Mutating a minibinder against Yersinia pestis YPDSF_2941

The target is the UPF0231 protein YPDSF_2941 from Yersinia pestis.

Target sequence: MDYEFLRDLTGQVLVKFSMGHEVIGHWLNEEIKGDLVKLDHIETAADGVRGSERQWQLPGHEYTLWLDGEEVMVRANQLDLDGDEMEEGMNYYDEESLCLCGLEDFLLVLKGYRAFITQ

Starting binder sequence: HNRYERAIRRLEKMSRMLGLDPDFDEFLFFVDLVREAGNEEDAFFIMKFFLKYLLRERKRGKGFDWEEFAEEIRELLRERRRRNQ

In silico complex, binder last:
Amino acid sequence: MDYEFLRDLTGQVLVKFSMGHEVIGHWLNEEIKGDLVKLDHIETAADGVRGSERQWQLPGHEYTLWLDGEEVMVRANQLDLDGDEMEEGMNYYDEESLCLCGLEDFLLVLKGYRAFITQ
Amino acid sequence: HNRYERAIRRLEKMSRMLGLDPDFDEFLFFVDLVREAGNEEDAFFIMKFFLKYLLRERKRGKGFDWEEFAEEIRELLRERRRRNQ
Repeated sequence: MDYEFLRDLTGQVLVKFSMGHEVIGHWLNEEIKGDLVKLDHIETAADGVRGSERQWQLPGHEYTLWLDGEEVMVRANQLDLDGDEMEEGMNYYDEESLCLCGLEDFLLVLKGYRAFITQ
Repeated sequence: HNRYERAIRRLEKMSRMLGLDPDFDEFLFFVDLVREAGNEEDAFFIMKFFLKYLLRERKRGKGFDWEEFAEEIRELLRERRRRNQ
């Protein structure tokens, strides 16, 4: 999983990921938006499930985060909608609607994001 | 064969997290596609689209069109490989 952090002309953080993980960047941009309190909450929840069979989720406006002690899933909320196959954006073949990664890799992304937004 | 075991375990876990329960035929179809993938990254790609397809088909109550899905996933893999070069 490859990624980089950038700032746009307005100073907003833009996260770009390699193919297959783009939704993590979209989730950071749409649901987190540099909110350090939300990052603390997520990291605390991850610690709470580590080493157990528990899972935790954070429903958002456009994306939902799921995690357990081993894996993280980020999914677009529109994935649950009935859709025309001709509909733009969120169809079931869109790589930007669902992402899976390891919990520790995800936490490293959050650590890098935190460092980038606080520099 | 260990890459197949990892893909299977991930499918089972992610299916559970999504509220899905692939039946035996769906599971065997996934295994066959993963065997065609030839590498772990493509197997992971297949898993993501397989899960998204199941979510859609469960909501619609439609039968699973194996041939249509196989053609679509093969096309998506060709596009992905081209973009990664």

Structures and outcomes alike are computed here: a prediction, not an assay, decides how each variant fares.

1. After M14A, the predicted affinity for the target is about the same. In the binder's first helix, Met14 lies against target Glu71, Met73 and Leu100, whereas alanine only grazes Leu100. New contacts, including binder Met17 against target Met73, may compensate. The starting design remains the template, the best design so far and the basis of the next variant.

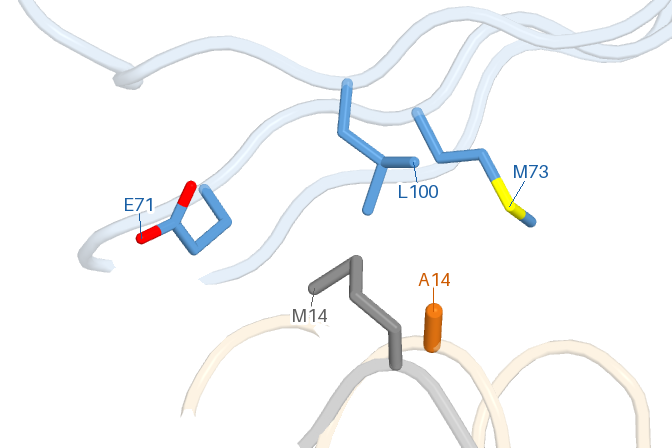
M14A beside target Glu71, Met73 and Leu100, with the old side chain gray, the new one orange and target residues blue. Only one of the repeated predictions is pictured each time, with dashes for its possible hydrogen bonds; some don't hold up in repeat predictions, and the text doesn't count them.

2. Here is the call for M17P/K48T: predicted binding is up. Proline keeps methionine's contact with target Trp66. In helix 3, binder Lys48 gives up a hydrogen bond to the backbone of target Gly20, and the threonine replacing it rests on target Leu98 and Leu100. A short, uncharged side chain plausibly suits these leucines, but the binder also shifts on the target, and neither mutation can be credited alone. Both enter the template.

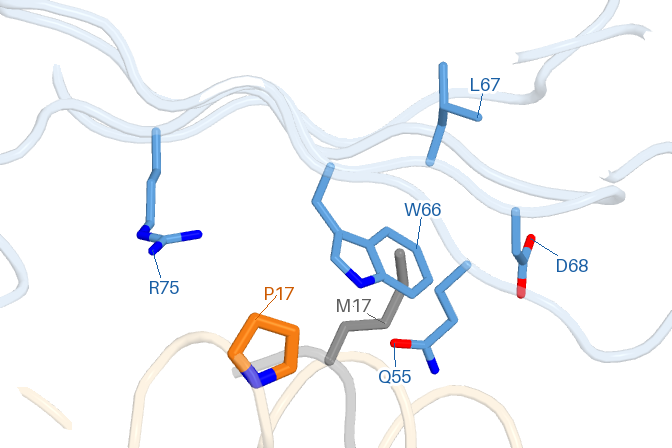
M17P with target Trp66, Asp68 and Arg75.

3. Change: F44Y. Predicted effect on the binder's hold on the target: tighter. This helix 3 ring still lies against target Glu71, Leu100, Cys101 and Gly102, and its new hydroxyl hydrogen-bonds to Glu71 and the Gly102 backbone. The gain probably comes from adding polar contacts without sacrificing aromatic packing. Tyr44 is carried forward.

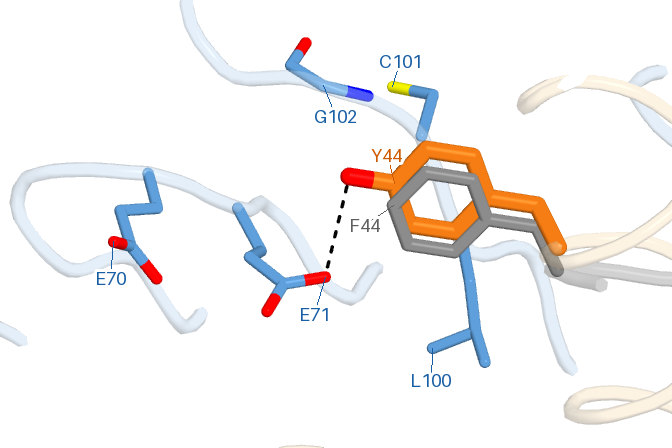
F44Y among target Glu71, Leu100, Cys101 and Gly102.

4. K13Y/T48L/K52S/K59V appears to impair predicted binding severely. In the template, binder Lys13 forms salt bridges with target Asp68, Glu70 and Glu71, and binder Thr48 meets the target's leucine pair. Binder Lys52 and Lys59 hydrogen-bond to the target backbone at Asp94 and Leu81, respectively. The variant cannot be placed reliably, so its contacts are unknown. Losing three positive charges against an acidic surface is one plausible cause. The template stays.

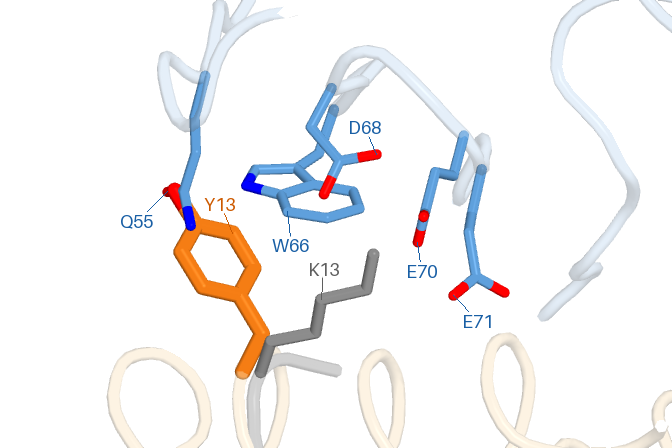
K13Y, overlaid on the template's pose, near target Asp68, Glu70 and Glu71.

5. After M14A/P17I/R56K/R60T, the computed affinity is essentially unchanged. Binder Ala14 again loses most of methionine's packing, while its neighbour Ile17 reaches target Met73 as well as Trp66, perhaps making up the difference. In helix 3, binder position 56 trades a faint contact with target Tyr93 for packing against Tyr92, and position 60 has no lasting partner either way. None of these mutations is kept.

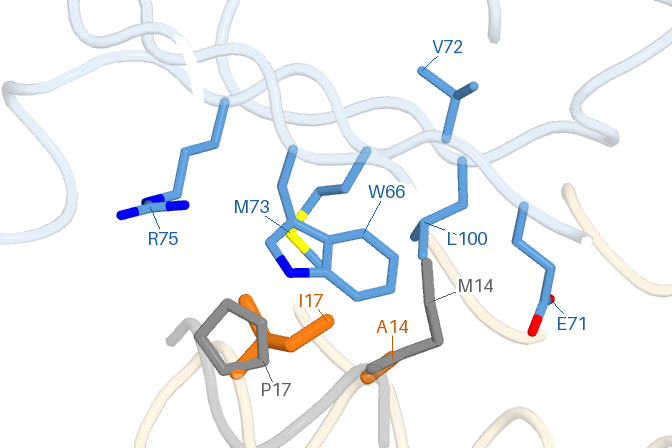
M14A/P17I with target Trp66, Glu71, Met73 and Leu100.

6. The call for K52L: modelled binding is up. Binder Lys52 in helix 3 touches target Leu98 and hydrogen-bonds to the Asp94 backbone. Leucine forfeits that bond but settles among target Leu79, Tyr93 and Leu98, a hydrophobic cluster that probably suits it better than a charged group. The gain comes even though binder Tyr44 loses its hydrogen bond to target Glu71. Leu52 joins the template.

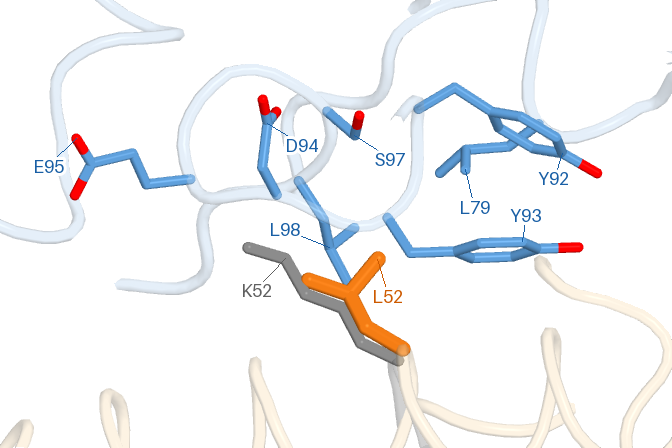
K52L among target Leu79, Tyr93, Asp94 and Leu98.

7. Change: K13F/R56S/K59H/E79K. Expected effect on the binder's hold: much looser. Binder Phe13 cannot form lysine's salt bridges to target Asp68, Glu70 and Glu71, and binder Ser56 scarcely reaches target Tyr93. Binder His59 hydrogen-bonds to that tyrosine instead of the target backbone at Leu79 and Leu81. In helix 4, binder position 79 loses its contact with target Met19. The missing salt bridges and backbone bonds are likely costs, but cannot be separated. The variant is dropped.

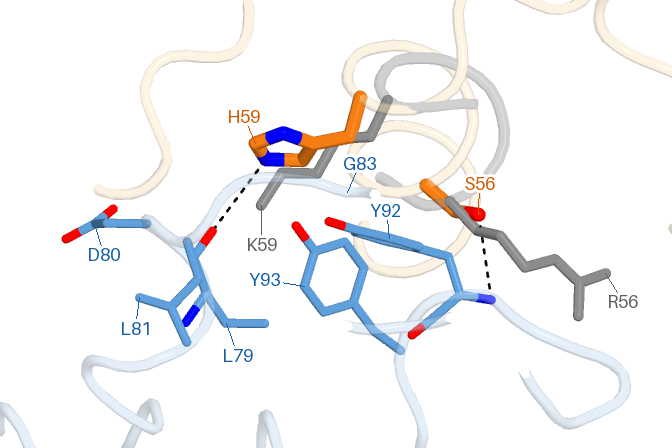
R56S/K59H with target Leu79, Leu81, Tyr92 and Tyr93.

8. E72Y appears to have no real effect on predicted binding. Binder Glu72 in helix 4 has no persistent target partner. Tyrosine reaches target Met90, as binder Tyr53 now does too, but the added contact brings no clear benefit. The template keeps Glu72.

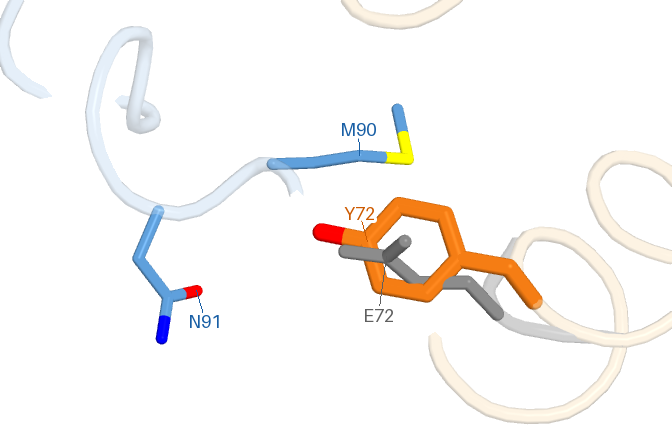
E72Y near target Met90 and Asn91.

9. After L76R, the modelled affinity is about the same. Binder Leu76 in helix 4 rests on target Met19, while arginine instead forms a salt bridge with target Glu95. This looks like an even trade of hydrophobic packing for a charge pair, and the template is unchanged.

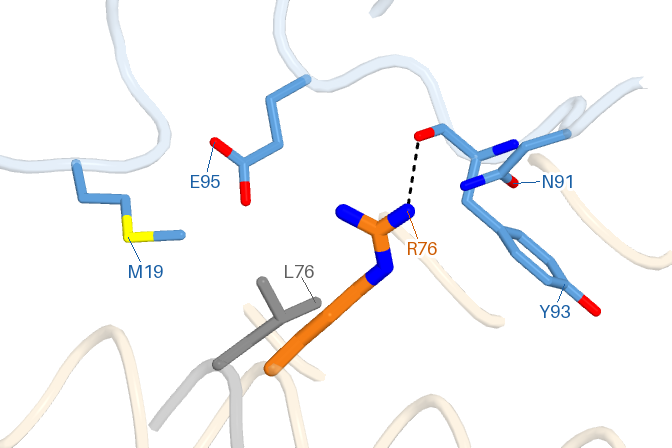
L76R with target Met19 and Glu95.

10. Here is the call for F49L: predicted binding is flat. Binder Phe49 in helix 3 leans on target Glu95, and the smaller leucine makes no consistent contact. The ring therefore seems to contribute little beside this acidic residue. The mutation is not adopted.

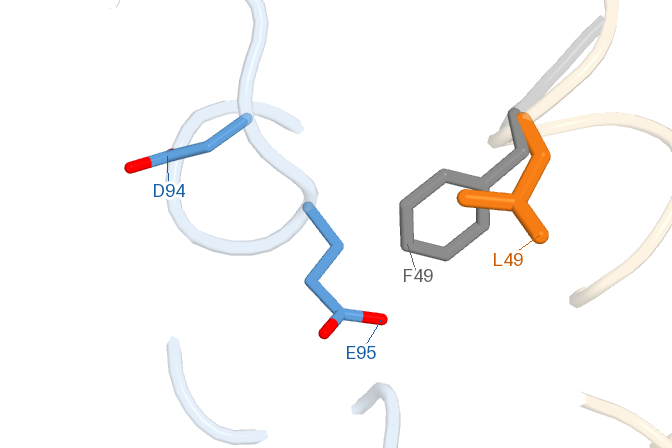
F49L near target Asp94 and Glu95.

11. Change: E41W/R56N/K59S/N84Q. Predicted effect on the binder's hold: far looser. In the template, binder Glu41 hydrogen-bonds to the backbone of target Met1, though it sits near the like-charged Asp105. Binder Arg56 lies on target Tyr93, binder Lys59 bonds to the target backbone, and binder Asn84 is only marginally involved. No dependable bound arrangement emerges for the variant. Shortening positions 56 and 59 may put their partners out of reach, but the cause is unresolved. The template stands.

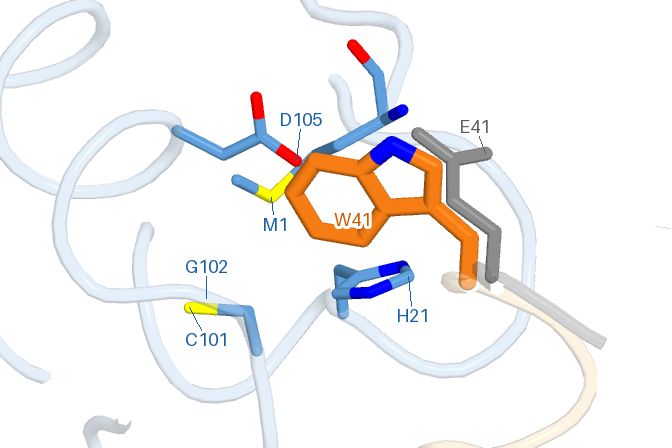
E41W, overlaid on the template's pose, with target Met1, His21 and Asp105.

12. L18F appears to impair computed binding. Binder Leu18 in helix 1 contacts target Met73 and Leu98, and phenylalanine adds Arg75 and Leu79. Elsewhere, however, binder Pro17 leaves target Trp66, and binder Leu55 and Lys59 lose their contacts with target Leu79. The larger ring may wedge its neighbours away, costing more than it gains. Leu18 stays.

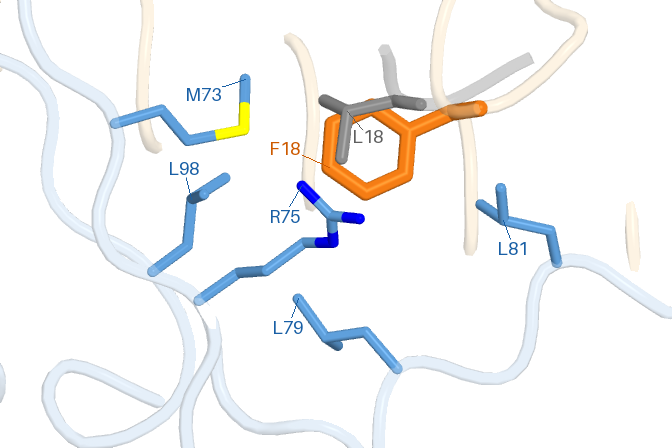
L18F among target Met73, Arg75, Leu79 and Leu98.

13. After L55M, the expected affinity is about the same. Binder Leu55 in helix 3 touches target Leu79 and Tyr93, and methionine retains only Leu79. A flexible hydrophobic side chain of similar size seems an adequate substitute, but the template keeps leucine.

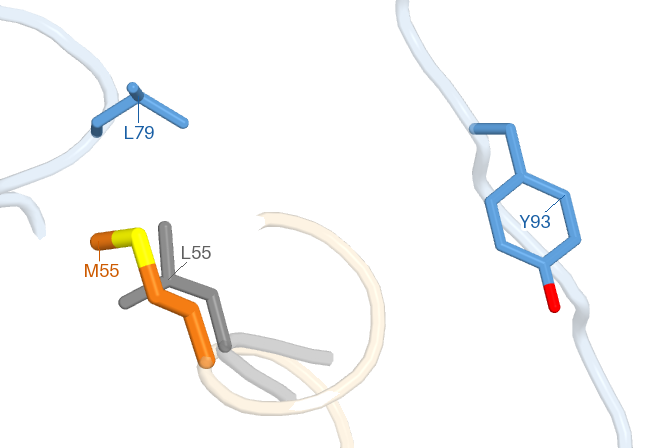
L55M beside target Leu79 and Tyr93.

14. The call for F49L/K62E/L76R/R80F: computed binding is up. In helix 4, binder Arg80 touches only target Met19, while phenylalanine spreads across Met19, Gly20 and His21. Binder Arg76 again trades target Met19 for a salt bridge with Glu95. Binder Leu49 keeps contact with that glutamate, and binder loop position 62 stays off the target.

F49L and L76R are each neutral alone, which makes the flat ring against the target loop an attractive explanation. R80F is not isolated, however, and the mutations may cooperate, with binder Phe80 covering the methionine that position 76 leaves. All four enter the template.

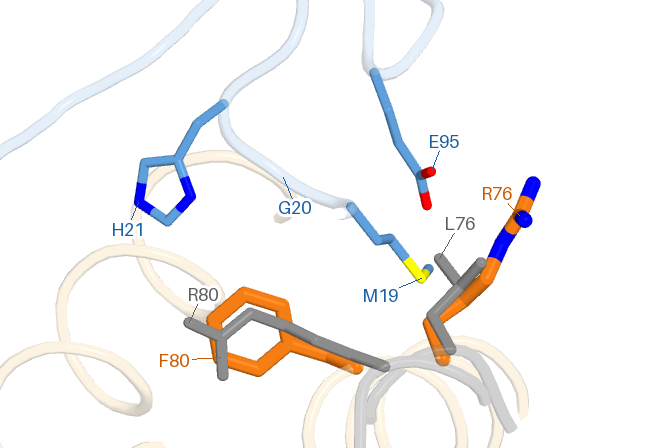
L76R/R80F with target Met19, Gly20, His21 and Glu95.

15. Change: I8V. Modelled effect on the binder's hold: neither tighter nor looser. Neither side chain at this helix 1 position engages the target. Binder Tyr44 loses the hydrogen bond to target Glu71 that it regains in variant 14, suggesting that this bond is dispensable. Ile8 is retained.

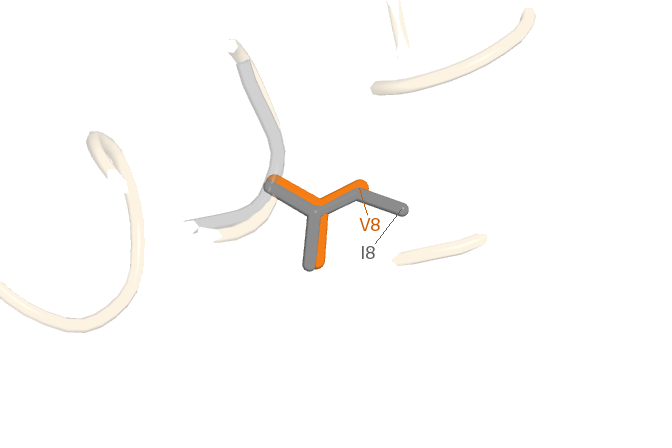
I8V, with no target residue near enough to draw.

16. L18Y/L52V/K59V/F80T appears to impair predicted binding greatly. The variant has no trustworthy placement, so only the old contacts can be read. Binder Leu18 sits on target Met73 and Leu98, binder Leu52 in the hydrophobic cluster, and binder Phe80 on the target's Met19 loop. Binder Lys59 bonds to the target backbone at Leu79 and Asp80, which a valine side chain cannot do. Crowding at position 18 and lost reach at the others could all contribute. Nothing is carried forward.

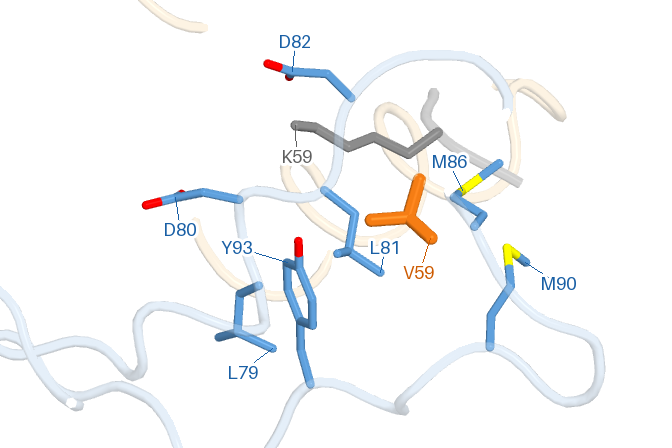
K59V with target Leu79, Asp80, Leu81 and Met86.

17. After E72Y, the predicted affinity is higher. The mutation is neutral in variant 8, but this template carries F49L/K62E/L76R/R80F. Binder Glu72 has no stable partner, and tyrosine only brushes target Glu95. Binder Phe45 gains contact with target Met19, while binder Tyr44 and Arg60 lose hydrogen bonds. These contacts do not readily explain the gain. Tyr72 joins the template.

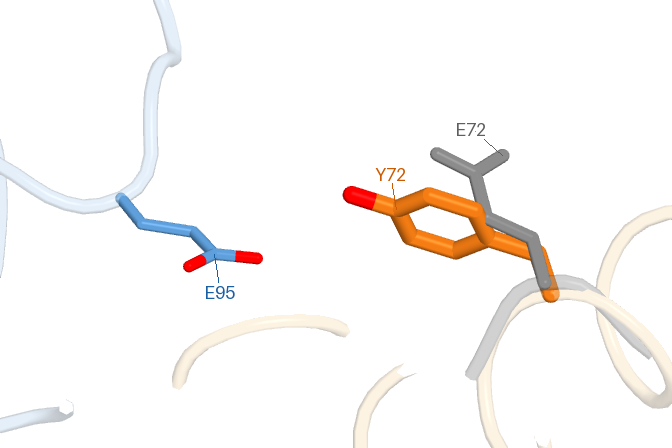
E72Y near target Glu95.

18. Here is the call for R9N/L55V/K59F/N84Y: expected binding is down. Binder Asn9 in helix 1 lacks arginine's salt bridge to target Glu70. Binder Val55 loses target Tyr93 and hardly reaches Leu79. Binder Phe59 still meets target Met86 but loses lysine's backbone bonds to Leu79, Asp80 and Leu81. Binder Tyr84 keeps a hydrogen bond to target Ser18 but not to the Met19 backbone. Every site gives something up, so no single mutation takes the blame. The template is unchanged.

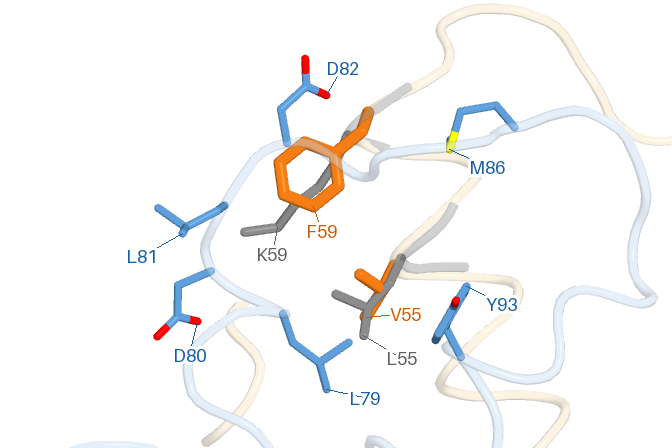
L55V/K59F with target Leu79, Asp80, Leu81, Met86 and Tyr93.

19. Change: F45Y. Computed effect on the binder's hold: about the same. Binder Phe45 in helix 3 lies against target Met19, Gly20 and Glu95. Tyrosine adds a hydrogen bond to Glu95 but loses Met19. Unlike in F44Y, the hydroxyl comes at a cost in packing, and the two effects may cancel. Phe45 stays.

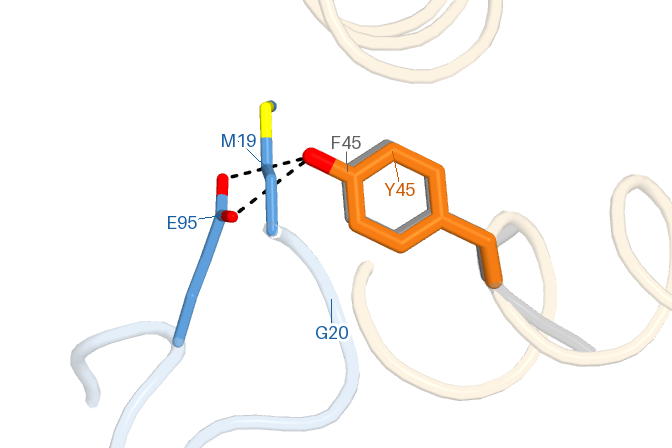
F45Y beside target Met19, Gly20 and Glu95.

The best design is variant 17, which carries M17P/F44Y/K48T/F49L/K52L/K62E/E72Y/L76R/R80F. It is predicted to bind far better than the starting design, and its interface is modelled with confidence.

Final binder sequence: HNRYERAIRRLEKMSRPLGLDPDFDEFLFFVDLVREAGNEEDAYFIMTLFLLYLLRERKRGEGFDWEEFAEYIRERLREFRRRNQ

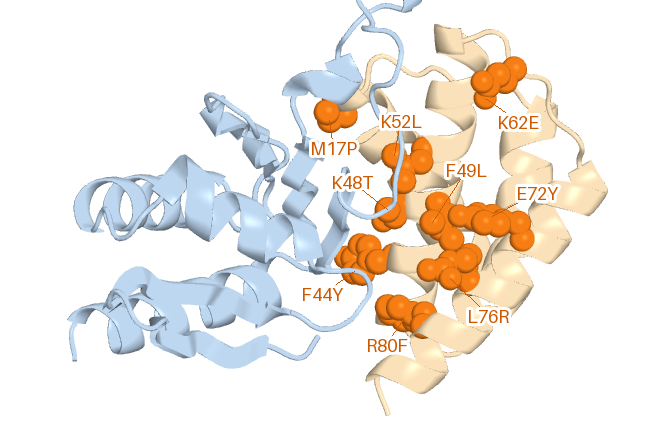
The whole final complex, with the target pale blue, the binder pale orange and side chains that differ from the start as orange spheres.

Against this target, the predictions favor a closely fitted hydrophobic centre edged with positive charge. Binder Met14, Pro17 and Leu18 cover the strand surface around target Trp66 and Met73, although alanine is tolerated at 14. Binder Thr48, Leu52 and Leu55 cover target Leu98, Leu79 and Tyr93. The clearest evidence comes from single mutations: leucine is preferred over lysine at binder position 52, and tyrosine over phenylalanine at 44, although that tyrosine's hydrogen bonds do not persist.

At the edges, the predictions favor binder Lys13 facing target Asp68, Glu70 and Glu71, and binder Lys59 donating hydrogen bonds to the target backbone from Leu79 to Leu81. Every variant replacing either lysine fares worse, though always with other mutations present, and Lys13 is never changed without Lys59. In helix 4, an aromatic ring at 80 on the target's Met19 loop and arginine at 76 beside target Glu95 are favored as part of a group, and tyrosine at 72 helps only once that group is in place.

The predictions argue against an aromatic ring at binder position 18, against stripping the edge lysines, and against shortening several interface side chains on helix 3 together. They favor side chains that fit their own patch of the target without displacing their neighbours.